# Reading the interface of a minibinder against Gilvibacter Hcp

The starting design was a 73-residue helical minibinder directed at Hcp, the type VI secretion system needle protein of Gilvibacter.

Target sequence: MFGQDMPADSVKFPDDFFGRYTGMLTIDNGSNVQEIEMSFELSVTDTLGVYNYVLGYQGQAPREYLLKTVDAVKGLYQVDEQNDIVLDARLVGQTLISIFEVQGNLITTREEFFTDGRMIFEITMVQTDKPEISGGTSEEIPEVKSYPVRVVQRAYLTRRD

Starting design: DEEVEKMLEGMSIDELKELVKKMKKSPIKPKGVSDFFFMVLLMQFLVDEEDLKELAKNKAFIKAVAEYLKEQQ

The binder's loop before helix 3 ran alongside target residues A61 to Y65 and reached the target's E81 and N83. Helix 3 lay against the target's strands, presenting F36, F37, M39, V40 and M43 to a largely hydrophobic surface. All structures and binding effects described here were computed, not measured in a laboratory.

## 1. K29M

In the presence of K29M, predicted binding appeared greatly diminished. The binder's loop residue K29 had hydrogen-bonded to the backbone of target E64 and E81 while packing against target Y65 and N83. Methionine offers similar length but no hydrogen-bond donor in its side chain, which may explain why the variant found no reliable placement.

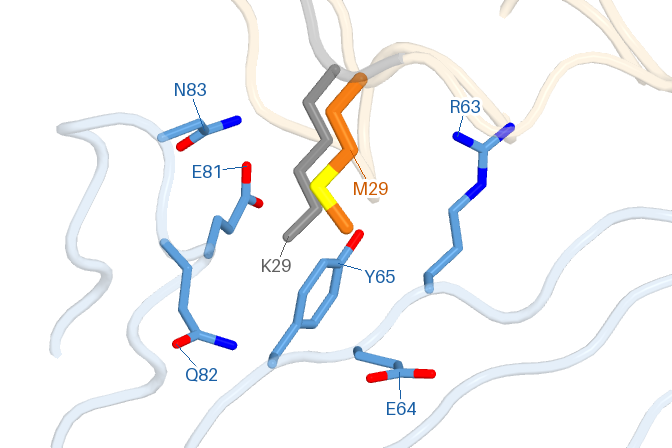
K29M near target E64, Y65, E81 and N83, with the old side chain gray, the new one orange and target residues blue. Here and below, any dashes link polar atoms that lie close in one sampled model; some don't hold up in repeat predictions, and the text doesn't count them.

## 2. M39E

The computed verdict on M39E was sharply reduced binding, with an uncertain binding mode. On helix 3, M39 had rested against target Y57, Q60 and R63. Despite the nearby arginine, a carboxylate was probably costly to shield from water in this packed position.

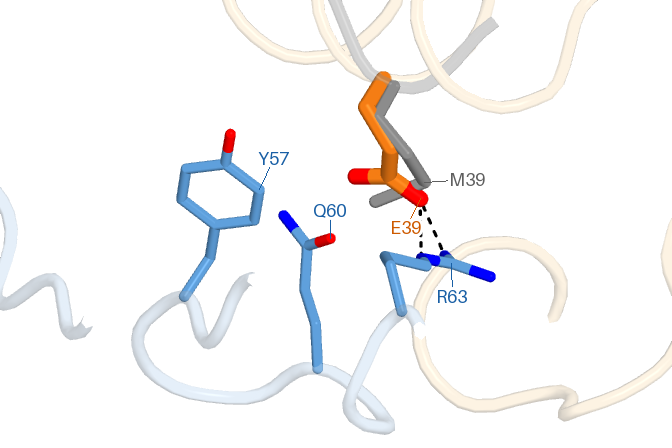
M39E beside target Y57, Q60 and R63.

## 3. S34D

Predicted binding with S34D worsened, and the variant could not be placed with confidence. S34, just before helix 3, had hydrogen-bonded to target E81. Aspartate likely traded a hydroxyl donor for repulsion between like charges.

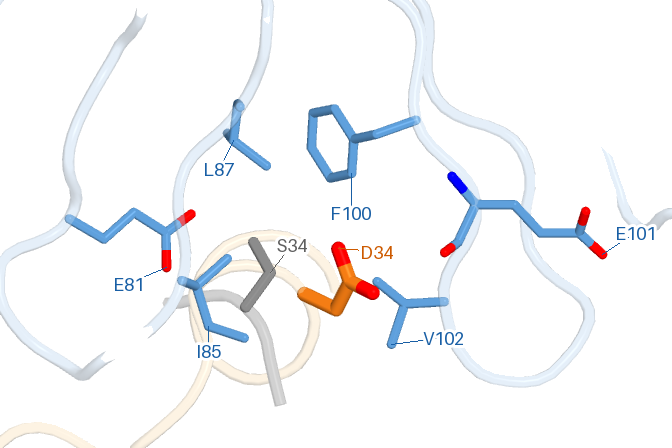
S34D, laid onto the earlier design's pose, near target E81, I85 and F100.

## 4. L46N

Swapping in L46N gave a stronger predicted binder. In the loop after helix 3, leucine had packed against target N32, whereas asparagine only grazed target N32 and Q34. No new bond accounted for the gain, though an amide may suit this polar edge better. L46N was carried forward.

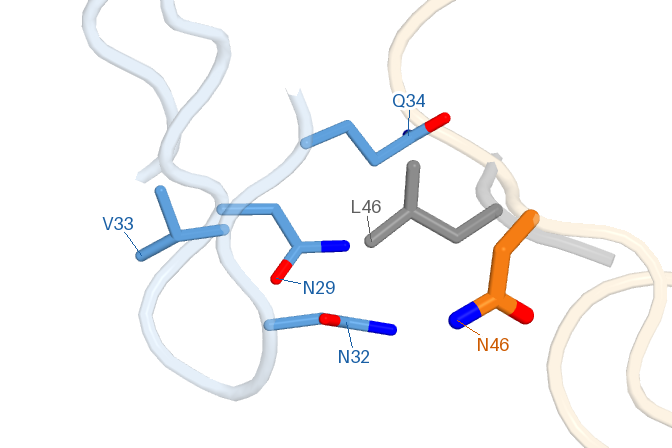
L46N near target N29, N32 and Q34.

## 5. F37K

The F37K variant was predicted to fall far short of the best design so far, and its position on the target was unresolved. F37 on helix 3 had covered target V102, N105, I107 and M125. Lysine presumably lost the ring's broad packing and brought an unpartnered charge to a mostly nonpolar patch.

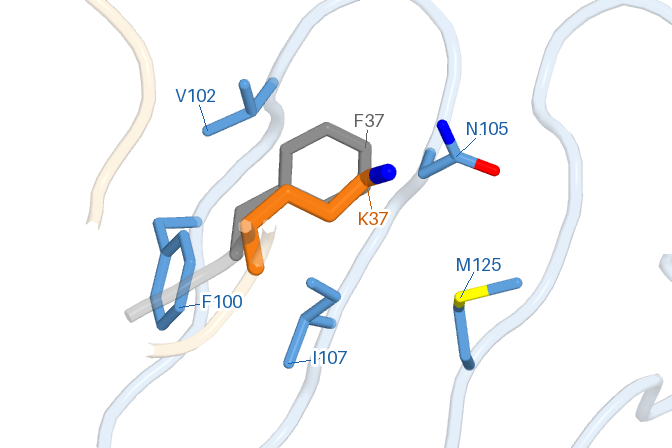
F37K among target V102, N105, I107 and M125.

## 6. K24M, F36R and M39Q

With K24M, F36R and M39Q, modelled binding held roughly steady. F36 had occupied a pocket lined by target L55, Y65, L87, F100, T109, F121 and I123. Arginine kept some of that packing and the backbone hydrogen bonds to target Y65 and E81, while adding hydrogen bonds to target Y53 and T109 and a salt bridge with target E111. The pocket thus held polar partners for a long cation.

The binder's M24, on helix 2, preserved lysine's contacts with target Q60 and A61. Its Q39 packed against target Y57 and R63 and hydrogen-bonded to target Q60. Gains and losses may have cancelled, and the set was not kept.

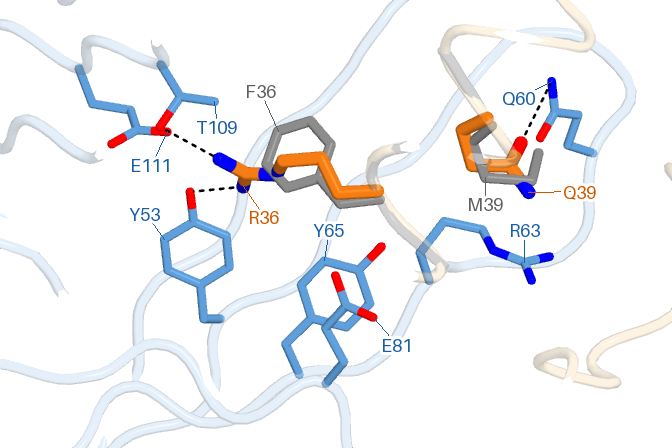
F36R and M39Q with target Y53, Q60, R63, T109 and E111.

## 7. D35A, F37W and Q44E

In the presence of D35A, F37W and Q44E, computed binding appeared much weaker, and no dependable complex emerged. On helix 3, D35 had formed a salt bridge with target R63 and a hydrogen bond with target Y65, neither available to an alanine side chain. Tryptophan may have crowded the patch around target V102, while glutamate charged a loop position that had touched target V151. Any of these could have contributed.

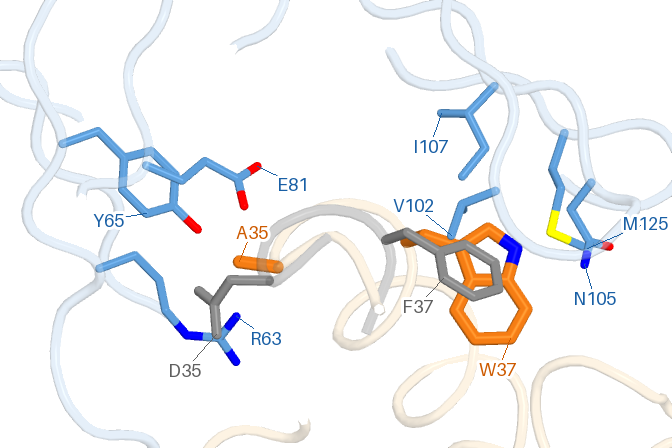
D35A and F37W with target R63, Y65, V102 and I107.

## 8. A60S

The verdict on A60S was reduced predicted binding. On helix 5, serine retained alanine's backbone hydrogen bond to target Q103 and added one through its side chain. Elsewhere, the binder's S34 gained contact with target I85, while its F37 lost target M125. These shifts did not clearly explain the decline, although serine's weaker helix preference might have mattered.

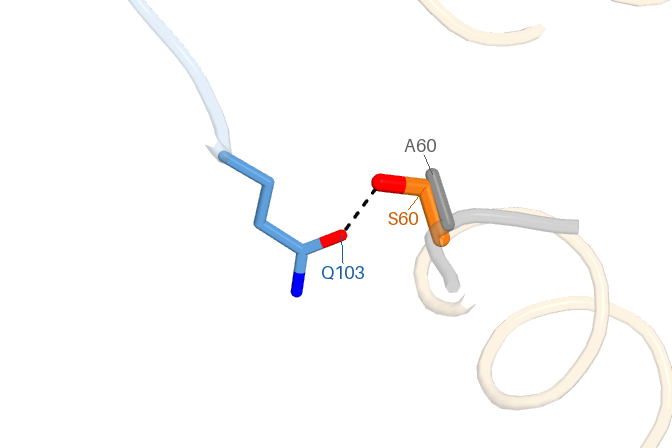
A60S beside target Q103.

## 9. K24L, D35E and K59R

Modelled binding with K24L, D35E and K59R worsened greatly, leaving the arrangement of the complex in doubt. K24 had packed against target Q60, and K59 on helix 5 had merely brushed target Q103. Glutamate preserved the charge of D35, but its extra length may have misaligned the bonds to target R63 and Y65. That effect was not isolated.

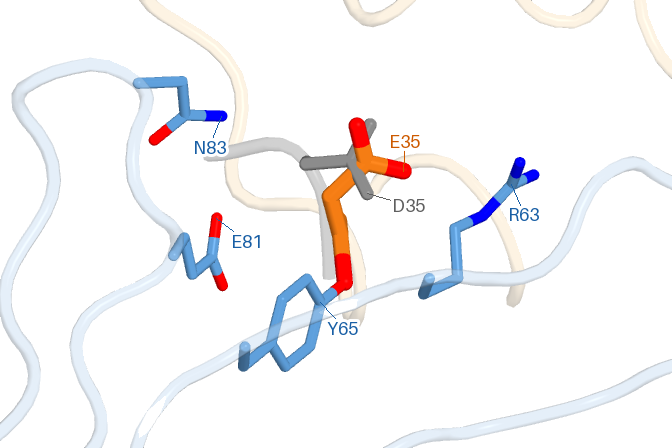
D35E near target R63, Y65, E81 and N83.

## 10. D35N, F36Y and D51N

Swapping in D35N, F36Y and D51N left a much weaker predicted binder without a trustworthy pose. Asparagine at 35 lacked the charge to form a salt bridge with target R63, and tyrosine at 36 may have fitted its hydroxyl poorly into the pocket. D51, on helix 4, had scarcely reached target N29, making it a less obvious cause.

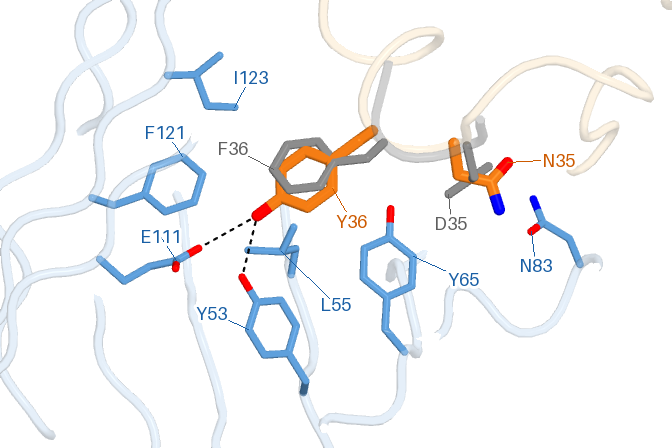
D35N and F36Y with target Y53, L55, Y65 and E111.

## 11. D35T, V40T and Q44L

The variant carrying D35T, V40T and Q44L was predicted to underperform the best design so far by a wide margin, and its docking was uncertain. Again the charge facing target R63 was removed. Threonine at 40 introduced a hydroxyl where valine had met target I123, and leucine replaced the glutamine beside target N29 and V151. Their separate costs remained unknown.

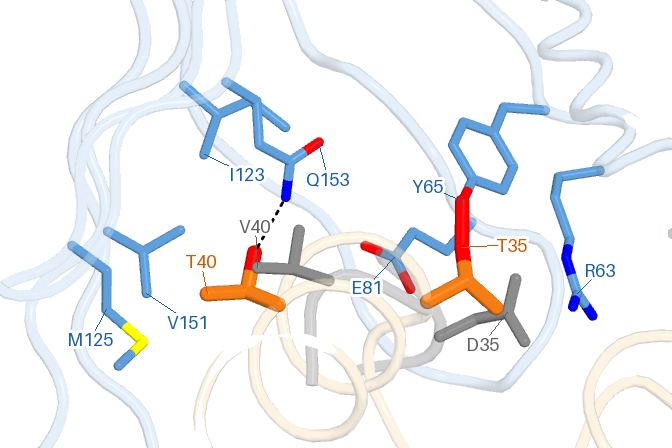
D35T and V40T with target R63, Y65, I123 and M125.

## 12. Q44N

With Q44N, predicted binding stayed about level. The shorter amide still touched target V151 but lost the backbone hydrogen bond to target N29. The binder gained packing against target Y57 and N32 and lost some against target L87, I123 and M125, perhaps an even exchange. Glutamine was retained.

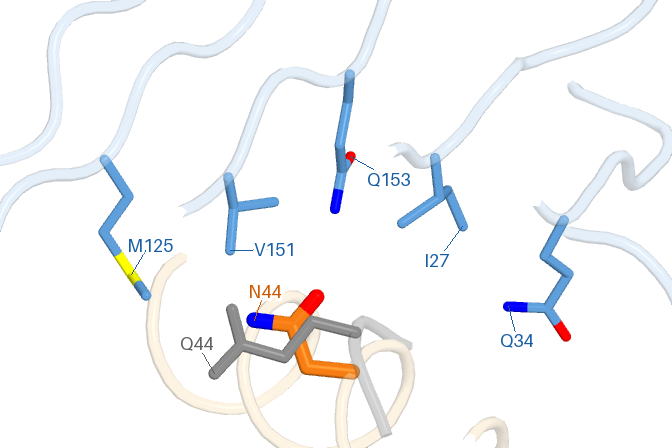
Q44N near target Q34, V151 and Q153.

## 13. P27A, F36L and D51T

In the presence of P27A, F36L and D51T, modelled binding appeared essentially unaffected. Leucine at 36 kept the backbone hydrogen bonds but packed only against target F100 and I123, and the binder's S34 also came against target F100. Alanine in the loop at 27 loosened contact with target A61, while T51 made no lasting contact. Filling the whole pocket with a ring seemed unnecessary here, but the set was not adopted.

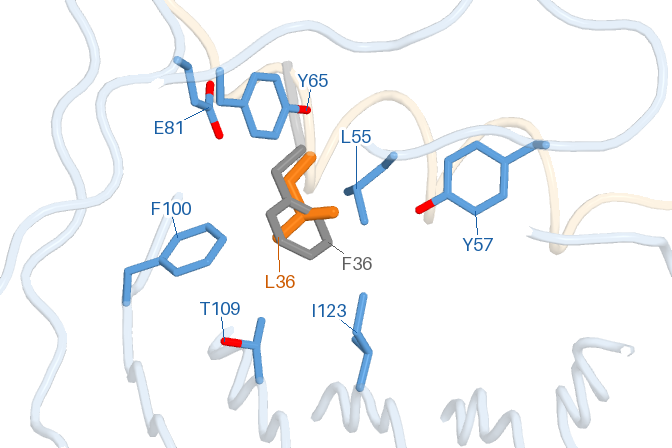
F36L among target L55, Y65, F100 and I123.

## 14. F36R, F37Y and F45P

The computed verdict on F36R, F37Y and F45P was greatly improved binding. R36 again bonded to target Y53, T109 and E111. Y37 kept phenylalanine's packing, extended it to target Q103 and hydrogen-bonded to target N105. In the loop after helix 3, F45 had made no persistent contact, whereas proline settled against target I27, N29 and N32, possibly stiffening the loop too.

The binder's G32 also gained a backbone hydrogen bond with target N83, V40 shifted from target I123 to M125, and M43 lost contact with target I27 and Q34. Because F36R had also appeared in a neutral design and the others were never tried alone, the credit belonged to the combination. All three were carried forward.

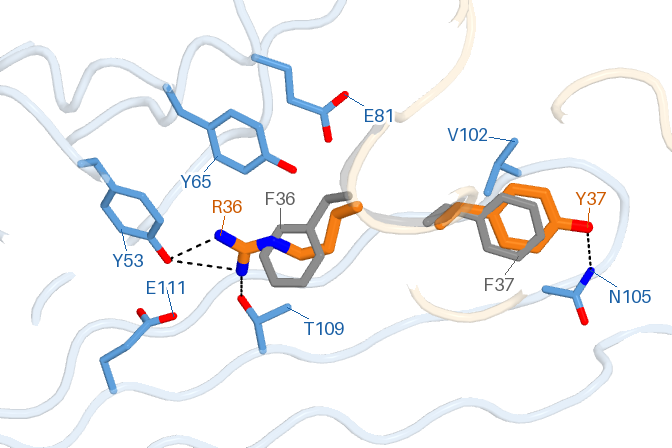
F36R and F37Y with target Y53, V102, N105, T109 and E111.

## 15. P27G, Q44Y and E54K

Predicted binding with P27G, Q44Y and E54K worsened. Q44 had by now been hydrogen-bonding to target N29, but tyrosine only skimmed target Q34. Glycine at 27 gave up proline's packing on target A61, and the neighboring S26 lost its backbone hydrogen bond to target R63, perhaps through added loop flexibility. Position 54 on helix 4 had no stable contact before or after.

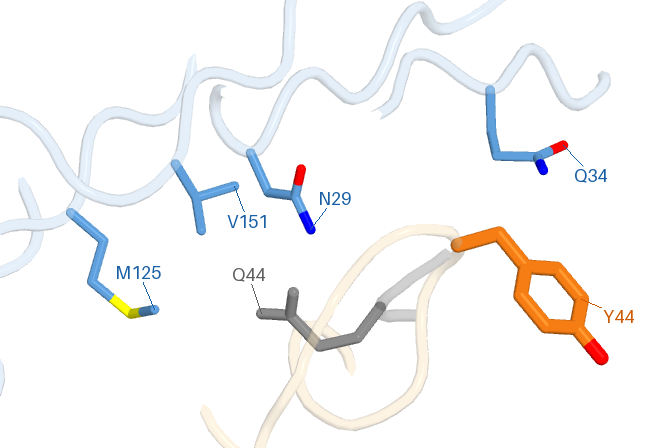
Q44Y near target N29, Q34, M125 and V151.

## 16. Q44Y

Swapping in Q44Y alone produced a far weaker predicted binder than the best design so far. Tyrosine packed against target N29 and V151, but glutamine's hydrogen bond disappeared and the binder's P45 lost target N32. New contacts elsewhere, including a salt bridge from binder E54 to target R150, did not compensate. The bulky ring probably disturbed the loop's fit, although the contacts did not explain why it fared worse alone than in design 15.

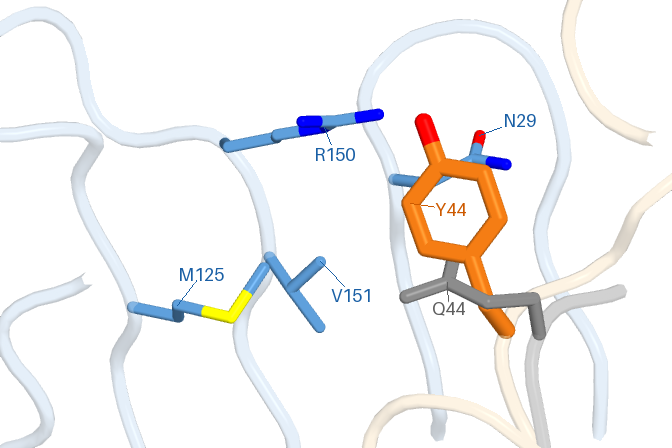
Q44Y beside target N29, R150 and V151.

## What this target wants from a binder

The best overall was design 14, which carried F36R, F37Y, F45P and L46N and had a confidently modelled interface. Its predicted binding far exceeded that of the starting design.

Final sequence: DEEVEKMLEGMSIDELKELVKKMKKSPIKPKGVSDRYFMVLLMQPNVDEEDLKELAKNKAFIKAVAEYLKEQQ

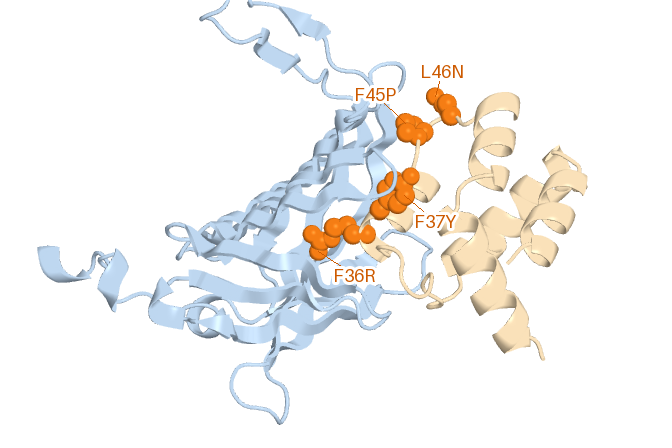
The final complex, with the target pale blue, the binder pale orange and side chains that differ from the start as orange spheres.

The predictions favored a binder loop secured by hydrogen bonds, with K29 addressing the target backbone and S34 addressing target E81. They also favored aspartate at 35, facing target R63 and Y65: every design that replaced it fared far worse, though always with other substitutions present.

On helix 3, the preferred combination placed arginine at 36 to reach target E111 and tyrosine at 37 to cover target V102 and I107 while bonding to target N105. Uncharged side chains at binder positions 39, 40 and 43 completed the packing. In the following loop, the predictions favored an amide at 44, proline at 45 and asparagine at 46, near target N29 and N32.

They argued against methionine at binder position 29, acids at 34 or 39, lysine at 37, tyrosine at 44 and serine at 60. Extra contacts alone did not ensure better predicted binding.